# An antibody Fv against a PemK/MazF family toxin

The starting design was an antibody Fv whose heavy chain (HC) and light chain (LC) straddled a surface loop of a PemK/MazF family toxin, from a type II toxin-antitoxin system. All structures and outcomes here are a model's predictions, unverified by experiment.

Starting design: VH: EVQLLESGGGLVQPGGSLRLSCAASGFTFSDYWAMWVRQAPGKGLEWVSGISSIKGAIVYADSVKGRFTISRDNSKNTLYLQMNSLRAEDTAVYYCAYYVYDEDTDDQRRIWGQGTMVTVSS VL: DIQMTQSPSTLSASVGDRVTITCRASQSDWIYVAWYQQKPGKAPKLLIYKDDTLESGVPSRFSGSGSGTEFTLTISSLQPDDFATYYCQQSILYSTFGQGTKVEIK

Target: MIHQGDIILVDLNPVKGHEEGKKRPVLVVSNDDFIKFTRNLVKLVPISSTKNDFPLHIPLPKSLKTKGVVLTQHERTVDINARGYRFIEKVPDDFLNKVITILKTMY

The two are predicted to dock like this:
């Protein structure tokens, strides 16, 4: 069961040509009710291991296994049933709230 | 090489309006964050507003929200700050600044203009 | 909004001194911090970004560090060109500045 605040590994790219799809860490930002009522549509933001201090990129907490920055400008909605996923870890609630606050600046 | 040139500053009465411009040259499009930063005489730096190149994130300092509007014209590569309902406390040098990211080289740059003076006085 | 509290406000030092300037974020450590030098009548000049990365062309006597909510700029051996005002800036969204530290000759 996917929950808001989960970091999951998911394949976001359709394979093009001979390239094999590659799973990438993402942060789930949609709440549990949205995921349930939409039957596993998930709103997520990608995580990049390439760090920069761009104002929309949020460094992950240093305590996490996952390293890098959350790319808030690249929010997507995916059908997670069609893609599959693997759970990694859950972010702290206050970090999640920061990410959501930043996402709200784009609406 | 990137250059920023601010213009549009001057003397204005309280309640008046000015539009600041920041013409940017010498960078290729990728992700950038453009902002206005002001400095009142003898005071520190105060961030005023920012706008992203993609997805249109726009944010304002509480002190200017509802009175100032940040915008850009990509065809002219120019950042604007429309300042309305000006107050004496808005008197400052206004700098434009860019955080520019070159996707091909993974390079980052911060570029500042020289500033334009806005004086709000009777 | 993340507020940046910078200390000290003014620092008197001699050439050759080790100088440390501190900036504290009001909230947790999910930011990067940049450090700027500003001289009168000039735009700020970037010294350090991403907490501890030295900007190209900046002398190696400048260094940065950060942990949790506390960030520091260090000048290992102060030079005459280093008398200026220094600002920290947090990286996220509202890009707020500390109030500045003026480094003066003793």
């Amino acid at each position: 069961m996917i929950h808001q605040g989960d970091i999951i590994l998911v394949d976001l790219n359709p394979v093009k040509g001979h390239e094999e799809g590659k799973k990438r860490p993402v942060l789930v930002v949609s709440n549990d009710d949205f995921i349930k009522f939409t039957r596993n549509l998930v709103k997520l933001v990608p995580i990049s291991s390439t760090k920069n201090d761009f104002p929309l990129h949020i460094p992950l907490p240093k305590s996490l296994k996952t390293k890098g920055v959350v790319l808030t400008q690249h929010e997507r909605t995916v059908d997670i049933n069609a893609r599959g996923y693997r759970f990694i870890e859950k972010v702290p609630d206050d970090f999640l709230n920061k990410v959501i606050t930043i996402l709200k600046t784009m609406y | 090489e990137v250059q920023l040139l601010e213009s549009g500053g001057g003397l204005v009465q309280p309640g008046g309006s000015l539009r600041l411009s920041c013409a940017a040259s010498g960078f290729t499009f990728s992700d950038y964050w453009a902002m206005w930063v002001r400095q009142a005489p003898g005071k520190g730096l105060e961030w005023v507003s920012g706008i992203s190149s993609i997805k249109g994130a726009i944010v304002y300092a509480d002190s200017v929200k509802g009175r100032f509007t940040i915008s850009r014209d990509n065809s002219k590569n120019t950042l604007y700050l429309q300042m309305n309902s000006l107050r004496a406390e808005d008197t400052a040098v206004y700098y434009c600044a860019y955080y520019v990211y070159d996707e091909d080289t993974d390079d980052q740059r911060r570029i500042w203009g020289q500033g334009t003076m806005v004086t709000v006085s009777s | 909004d993340i507020q940046m509290t910078q200390s000290p406000s003014t620092l008197s030092a001699s050439v050759g001194d080790r100088v440390t300037i501190t900036c504290r974020a009001s909230q947790s450590d999910w930011i990067y911090v940049a450090w700027y030098q500003q001289k009168p009548g000039k735009a700020p000049k970037l010294l350090i970004y991403k907490d501890d990365t030295l900007e190209s062309g900046v002398p190696s006597r400048f260094s940065g560090s950060g942990s949790g909510t506390e960030f520091t700029l260090t000048i290992s051996s102060l030079q005459p060109d280093d008398f200026a005002t220094y600002y920290c800036q947090q990286s996220i969204l509202y890009s707020t500045f500390g109030q500045g530290t003026k480094v003066e000759i003793k």

Numbering is sequential along each chain, and binder residues carry HC or LC. Target D53 formed a salt bridge with HC R110 and a hydrogen bond with HC Y99, with LC Y32, LC K50 and LC S91 gathered around it. HC W33 and HC Y99 covered target F54 and P55, while LC W30 and LC L93 reached a neighbouring helix. Each step edited the incumbent, the best design so far, and was compared with it.

Step 1. The predicted effect of HC Y32→I with HC Y99→N on binding was about neutral, and the incumbent stayed. HC position 32, in CDR-H1, only grazed target F54 either way. In CDR-H3, asparagine still lay against target F54 and P55 but lost the tyrosine's contact and hydrogen bond with D53. New hydrogen bonds from HC D31 to target Q73 and H74 may have compensated.

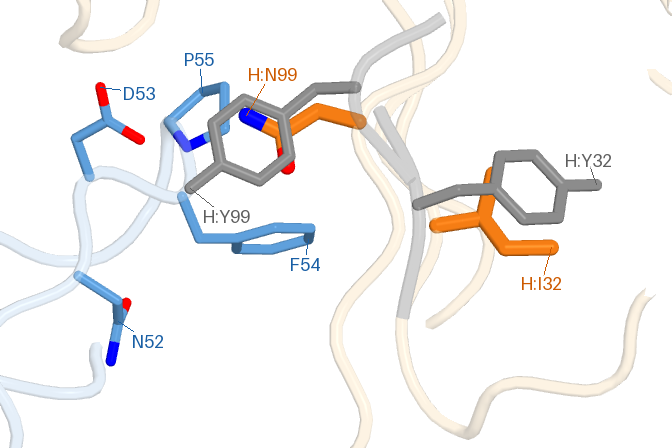
HC Y99→N and HC Y32→I beside target N52, D53, F54 and P55, with old side chains gray, new ones orange and target residues blue. The close-ups each come from a single predicted structure, whose polar contacts are dashed; a bond that most other predictions lack is treated as absent in the text.

Step 2. With HC A57→V, recognition of the target was predicted to improve, and the edit was carried forward. This CDR-H2 alanine had scarcely reached target L56, T105 and M106, whereas valine settled against L56 and M106. Its extra methyl groups probably filled space beside these hydrophobic side chains. Elsewhere, HC K55 met target Q73 and LC K50 met target K51, while HC V59 left target T105.

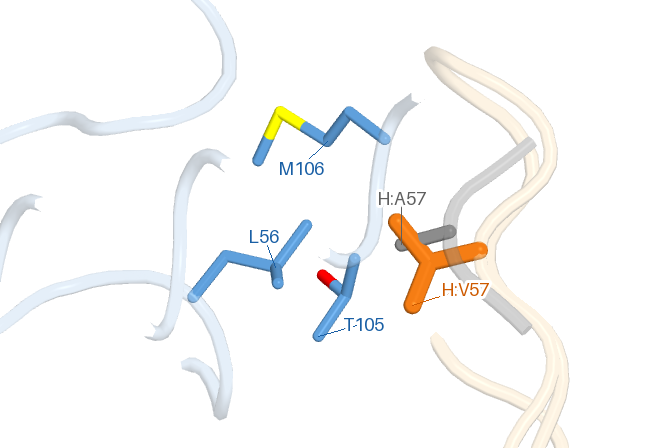
HC A57→V beside target L56, T105 and M106.

Step 3. Next came HC D31→N with LC W30→F. The pair helped predicted binding, and both edits joined the incumbent. In CDR-H1, asparagine gave up the aspartate's contact with target F54. In CDR-L1, phenylalanine kept tryptophan's place against target P61, D94, F95 and K98, without the backbone hydrogen bond to K98. LC I92 gained contact with target K98, and LC L93 with target L56. The smaller ring may have let CDR-L3 settle closer, but neither edit was tested alone.

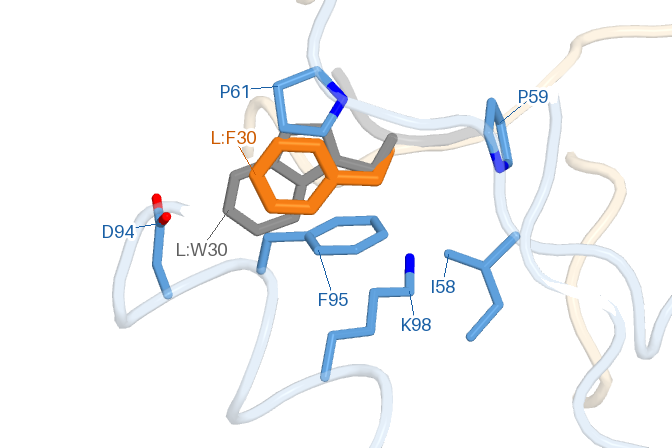
LC W30→F beside target P61, D94, F95 and K98.

Step 4. The variant with HC K55→I and LC F30→P showed greatly reduced predicted binding and was dropped. The CDR-H2 lysine had only brushed target Q73, E75 and M106, and isoleucine made no lasting contact. Proline shifted toward target P59 and L60, keeping P61 and F95 but leaving D94 and K98. LC D29 lost its backbone hydrogen bond to target K98, and LC I92 left target K98 and I102. Proline's constrained backbone may have reshaped CDR-L1, though either edit could have contributed.

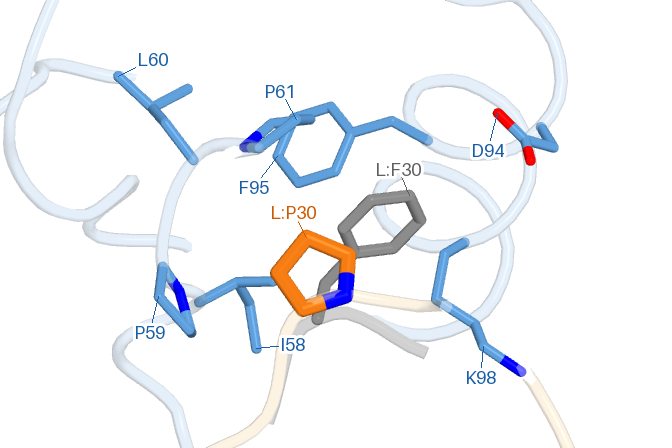
LC F30→P beside target P59, L60, P61, D94, F95 and K98.

Step 5. Under HC S30→D, predicted affinity held roughly steady, and the incumbent stayed. Neither side chain at this CDR-H1 position engaged the target, so the added charge probably had nothing to act on.

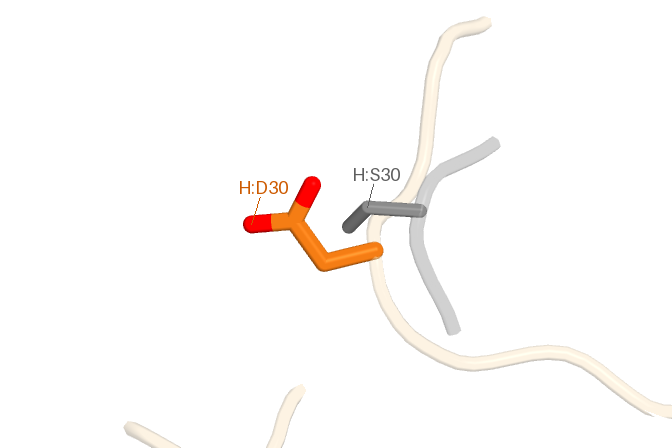
HC S30→D, with no target residue near enough to draw.

Step 6. In the variant with HC S30→D and HC D107→E, modelled binding was about as strong as in the incumbent, and neither edit was kept. The CDR-H1 position again stood clear of the target, and lengthening the CDR-H3 acid by one carbon found it no partner.

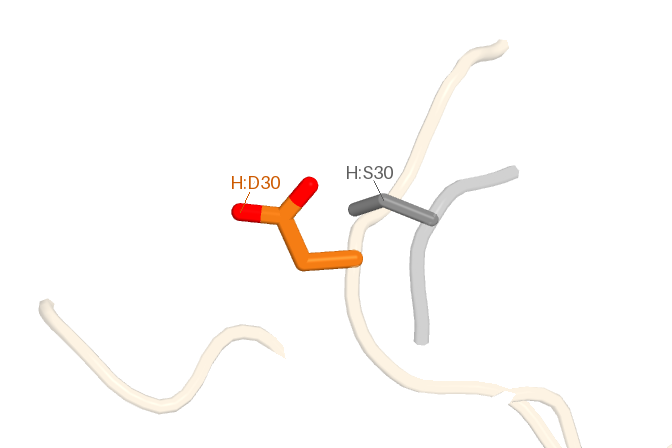
HC S30→D, with no target residue within drawing range.

Step 7. The predicted effect of LC Y49→R on binding was negative, and the tyrosine stayed. This framework ring had rested against target D53. Arginine hydrogen-bonded to the backbone of target K51 instead of pairing with the acid. LC K50 also left target N52, and LC I92 left target K98 and I102. A ring beside target D53 seemed more useful than another positive charge.

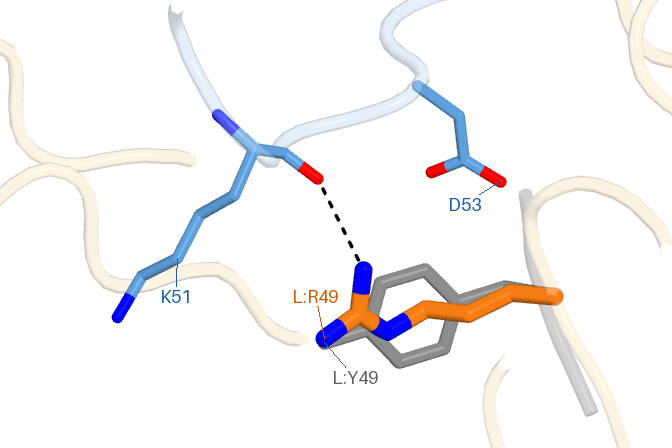
LC Y49→R beside target K51 and D53.

Step 8. With HC Y32→R and LC Y32→K, recognition was predicted to deteriorate sharply, and both edits were discarded. The HC position still only skimmed target F54. In CDR-L1, lysine kept the tyrosine's contact with target P59 but lost D53, despite their opposite charges. LC I92 slipped off target K98 and I102, and LC L93 off target L56. The contacts made the LC edit the likelier cause, without isolating it.

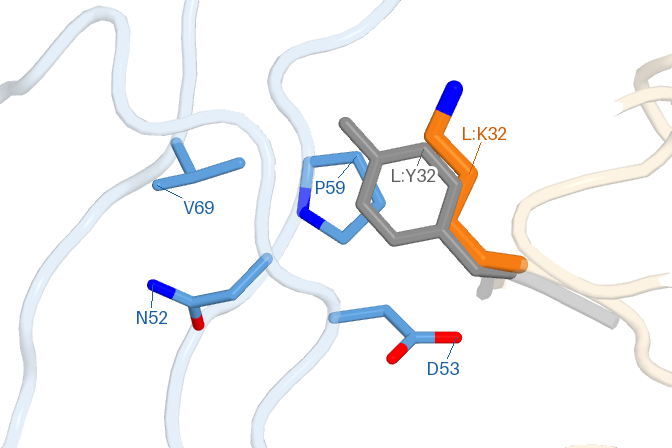
LC Y32→K beside target N52, D53, P59 and V69.

Step 9. Next came LC Y32→S. It hurt predicted binding and was not kept. Serine hardly reached target D53 and P59, both of which the ring had covered, and CDR-L3 lost the same contacts as in step 8. A new hydrogen bond from LC S91 to the backbone of target D53 apparently could not make up for the missing ring.

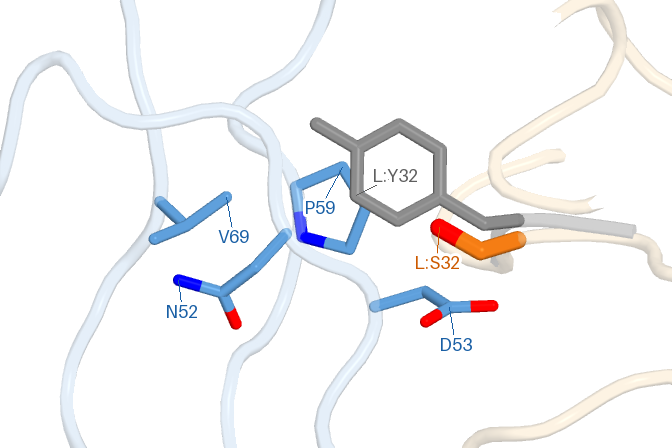
LC Y32→S beside target N52, D53, P59 and V69.

Step 10. The variant with LC F30→Y and LC Y32→V showed much weaker predicted binding and was set aside. The new tyrosine kept phenylalanine's contacts, adding a hydrogen bond to target D94 and a backbone one to K98. Valine still touched target D53 and P59. These local contacts did not explain the fall, although CDR-L3 again loosened from target L56, K98 and I102.

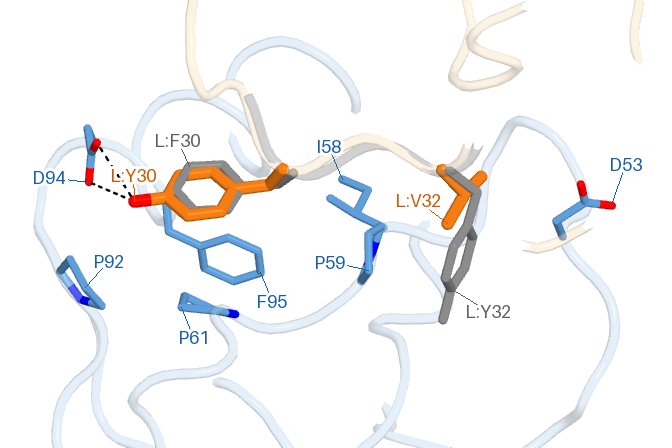
LC F30→Y and LC Y32→V beside target D53, P59, P61, D94 and F95.

Step 11. Under LC A34→E, predicted affinity went down steeply, and the alanine stayed. It had sat at the end of CDR-L1 without lasting target contact. Glutamate put a negative charge close to target D53, probably repelling it. LC K50 lost target N52, and LC I92 lost target K98 and I102.

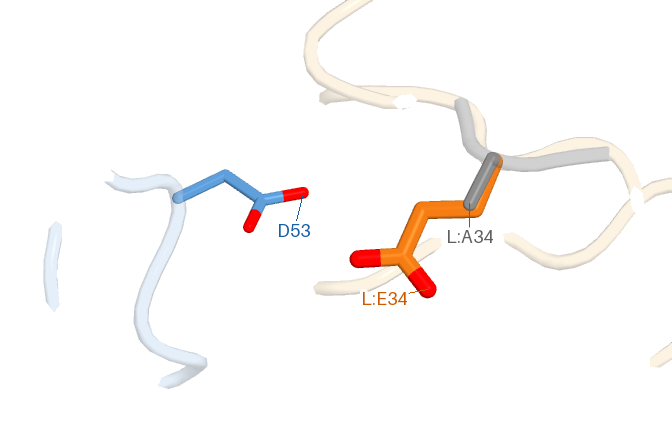
LC A34→E beside target D53.

Step 12. In the LC I31→L variant, modelled binding was about as strong as in the incumbent, which stayed. Both isomers lay at the fringe of target P59 and K98, so side-chain branching at this CDR-L1 position seemed to matter little.

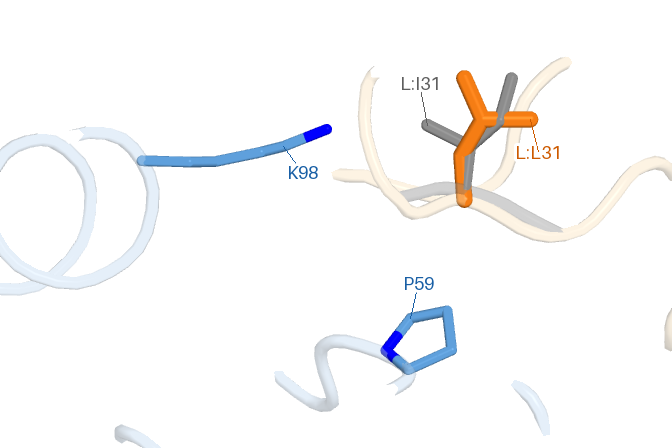
LC I31→L beside target P59 and K98.

Step 13. The predicted effect of HC D106→S on binding was negative, and the edit was dropped. The CDR-H3 aspartate had leaned on target T50 and hydrogen-bonded to it. Serine, shorter and uncharged, did neither, presumably for lack of reach. CDR-L3 also lost contact with target L56 and I102.

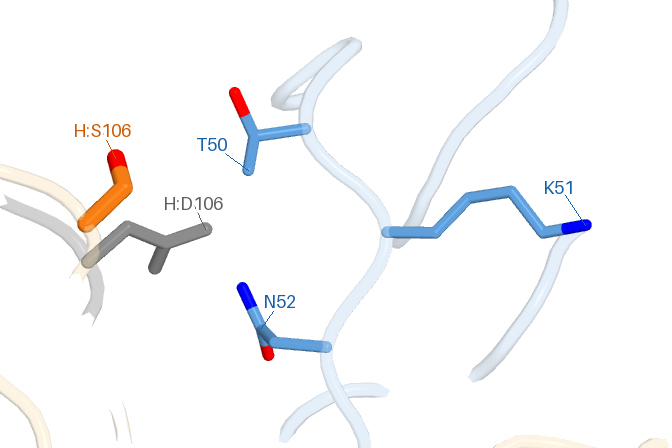
HC D106→S beside target T50, K51 and N52.

Step 14. With HC R110→K and LC I92→L, recognition was predicted to deteriorate, and neither edit was kept. Lysine preserved the CDR-H3 salt bridge to target D53. In CDR-L3, leucine kept target K98 but traded I58 and I102 for P55, and LC L93 lost its backbone-to-backbone hydrogen bond with target P55. Altered branching may have displaced the loop, though a cost from the lysine could not be excluded.

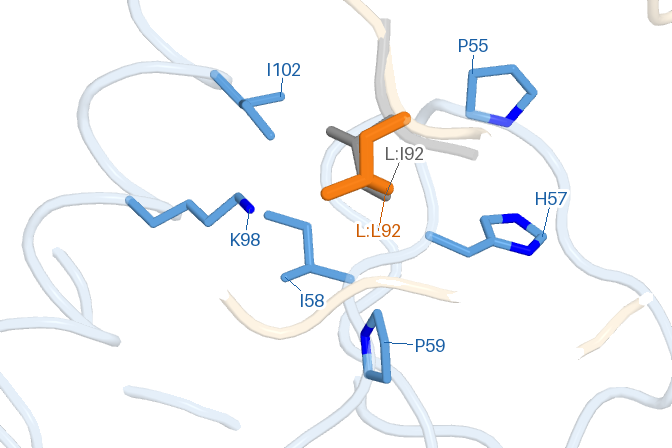
LC I92→L beside target P55, I58, K98 and I102.

Step 15. Next came LC F30→M. It hurt predicted binding, and the phenylalanine stayed. Methionine still met target P61 and F95 and gained a backbone hydrogen bond to K98, but no longer nestled against D94 and K98. LC D29 lost its own backbone hydrogen bond to target K98. A thin, flexible side chain probably covered this patch less well than a ring.

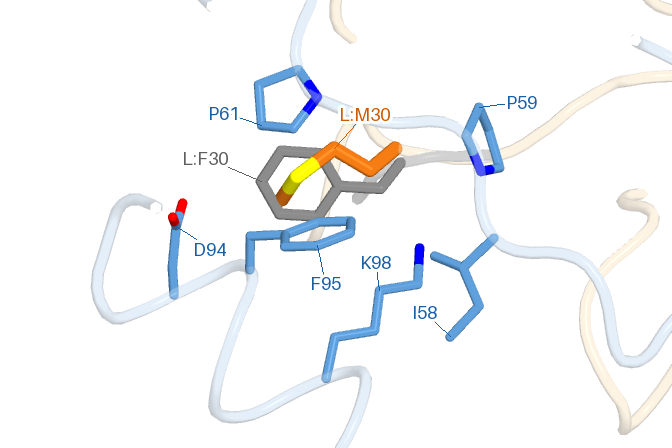
LC F30→M beside target P61, D94, F95 and K98.

The best design overall was the step 3 incumbent, carrying HC D31→N, HC A57→V and LC W30→F. It was predicted to bind better than the start, with moderate confidence in its modelled interface.

Final design: VH: EVQLLESGGGLVQPGGSLRLSCAASGFTFSNYWAMWVRQAPGKGLEWVSGISSIKGVIVYADSVKGRFTISRDNSKNTLYLQMNSLRAEDTAVYYCAYYVYDEDTDDQRRIWGQGTMVTVSS VL: DIQMTQSPSTLSASVGDRVTITCRASQSDFIYVAWYQQKPGKAPKLLIYKDDTLESGVPSRFSGSGSGTEFTLTISSLQPDDFATYYCQQSILYSTFGQGTKVEIK

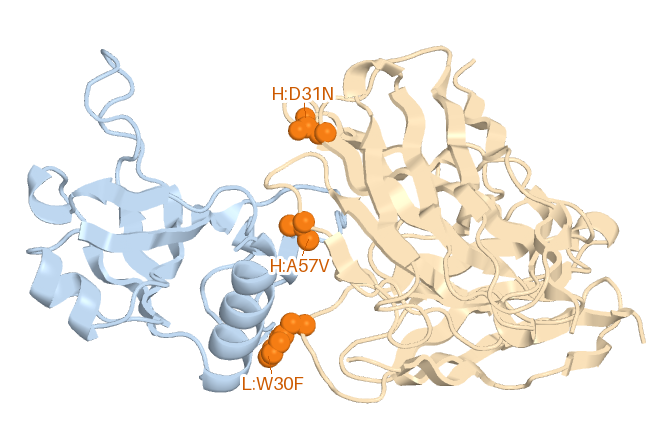
The final complex, with the target pale blue, the binder pale orange and side chains that differ from the start as orange spheres.

The predictions favored surrounding target D53 with aromatic rings at LC Y32 and LC Y49, alongside the salt bridge from HC R110. HC Y99 also met that acid, but was replaceable in one paired edit. On the same target loop, they favored a small branched hydrophobe, HC V57, against target L56 and nearby M106, and a hydrogen-bonding acid, HC D106, within reach of target T50.

At the target helix, the predictions favored the ring of LC F30 across target P61, D94, F95 and K98, with aliphatic LC I92 and LC L93 against target I102. Most variants predicted to bind less well lost the contact between LC I92 and target I102. The changes to avoid were an acid at LC position 34, cations in place of the LC tyrosines, a small residue at LC position 32, and loss of the aromatic ring at LC position 30. New hydrogen bonds did not rescue predicted binding when these light-chain rings were lost.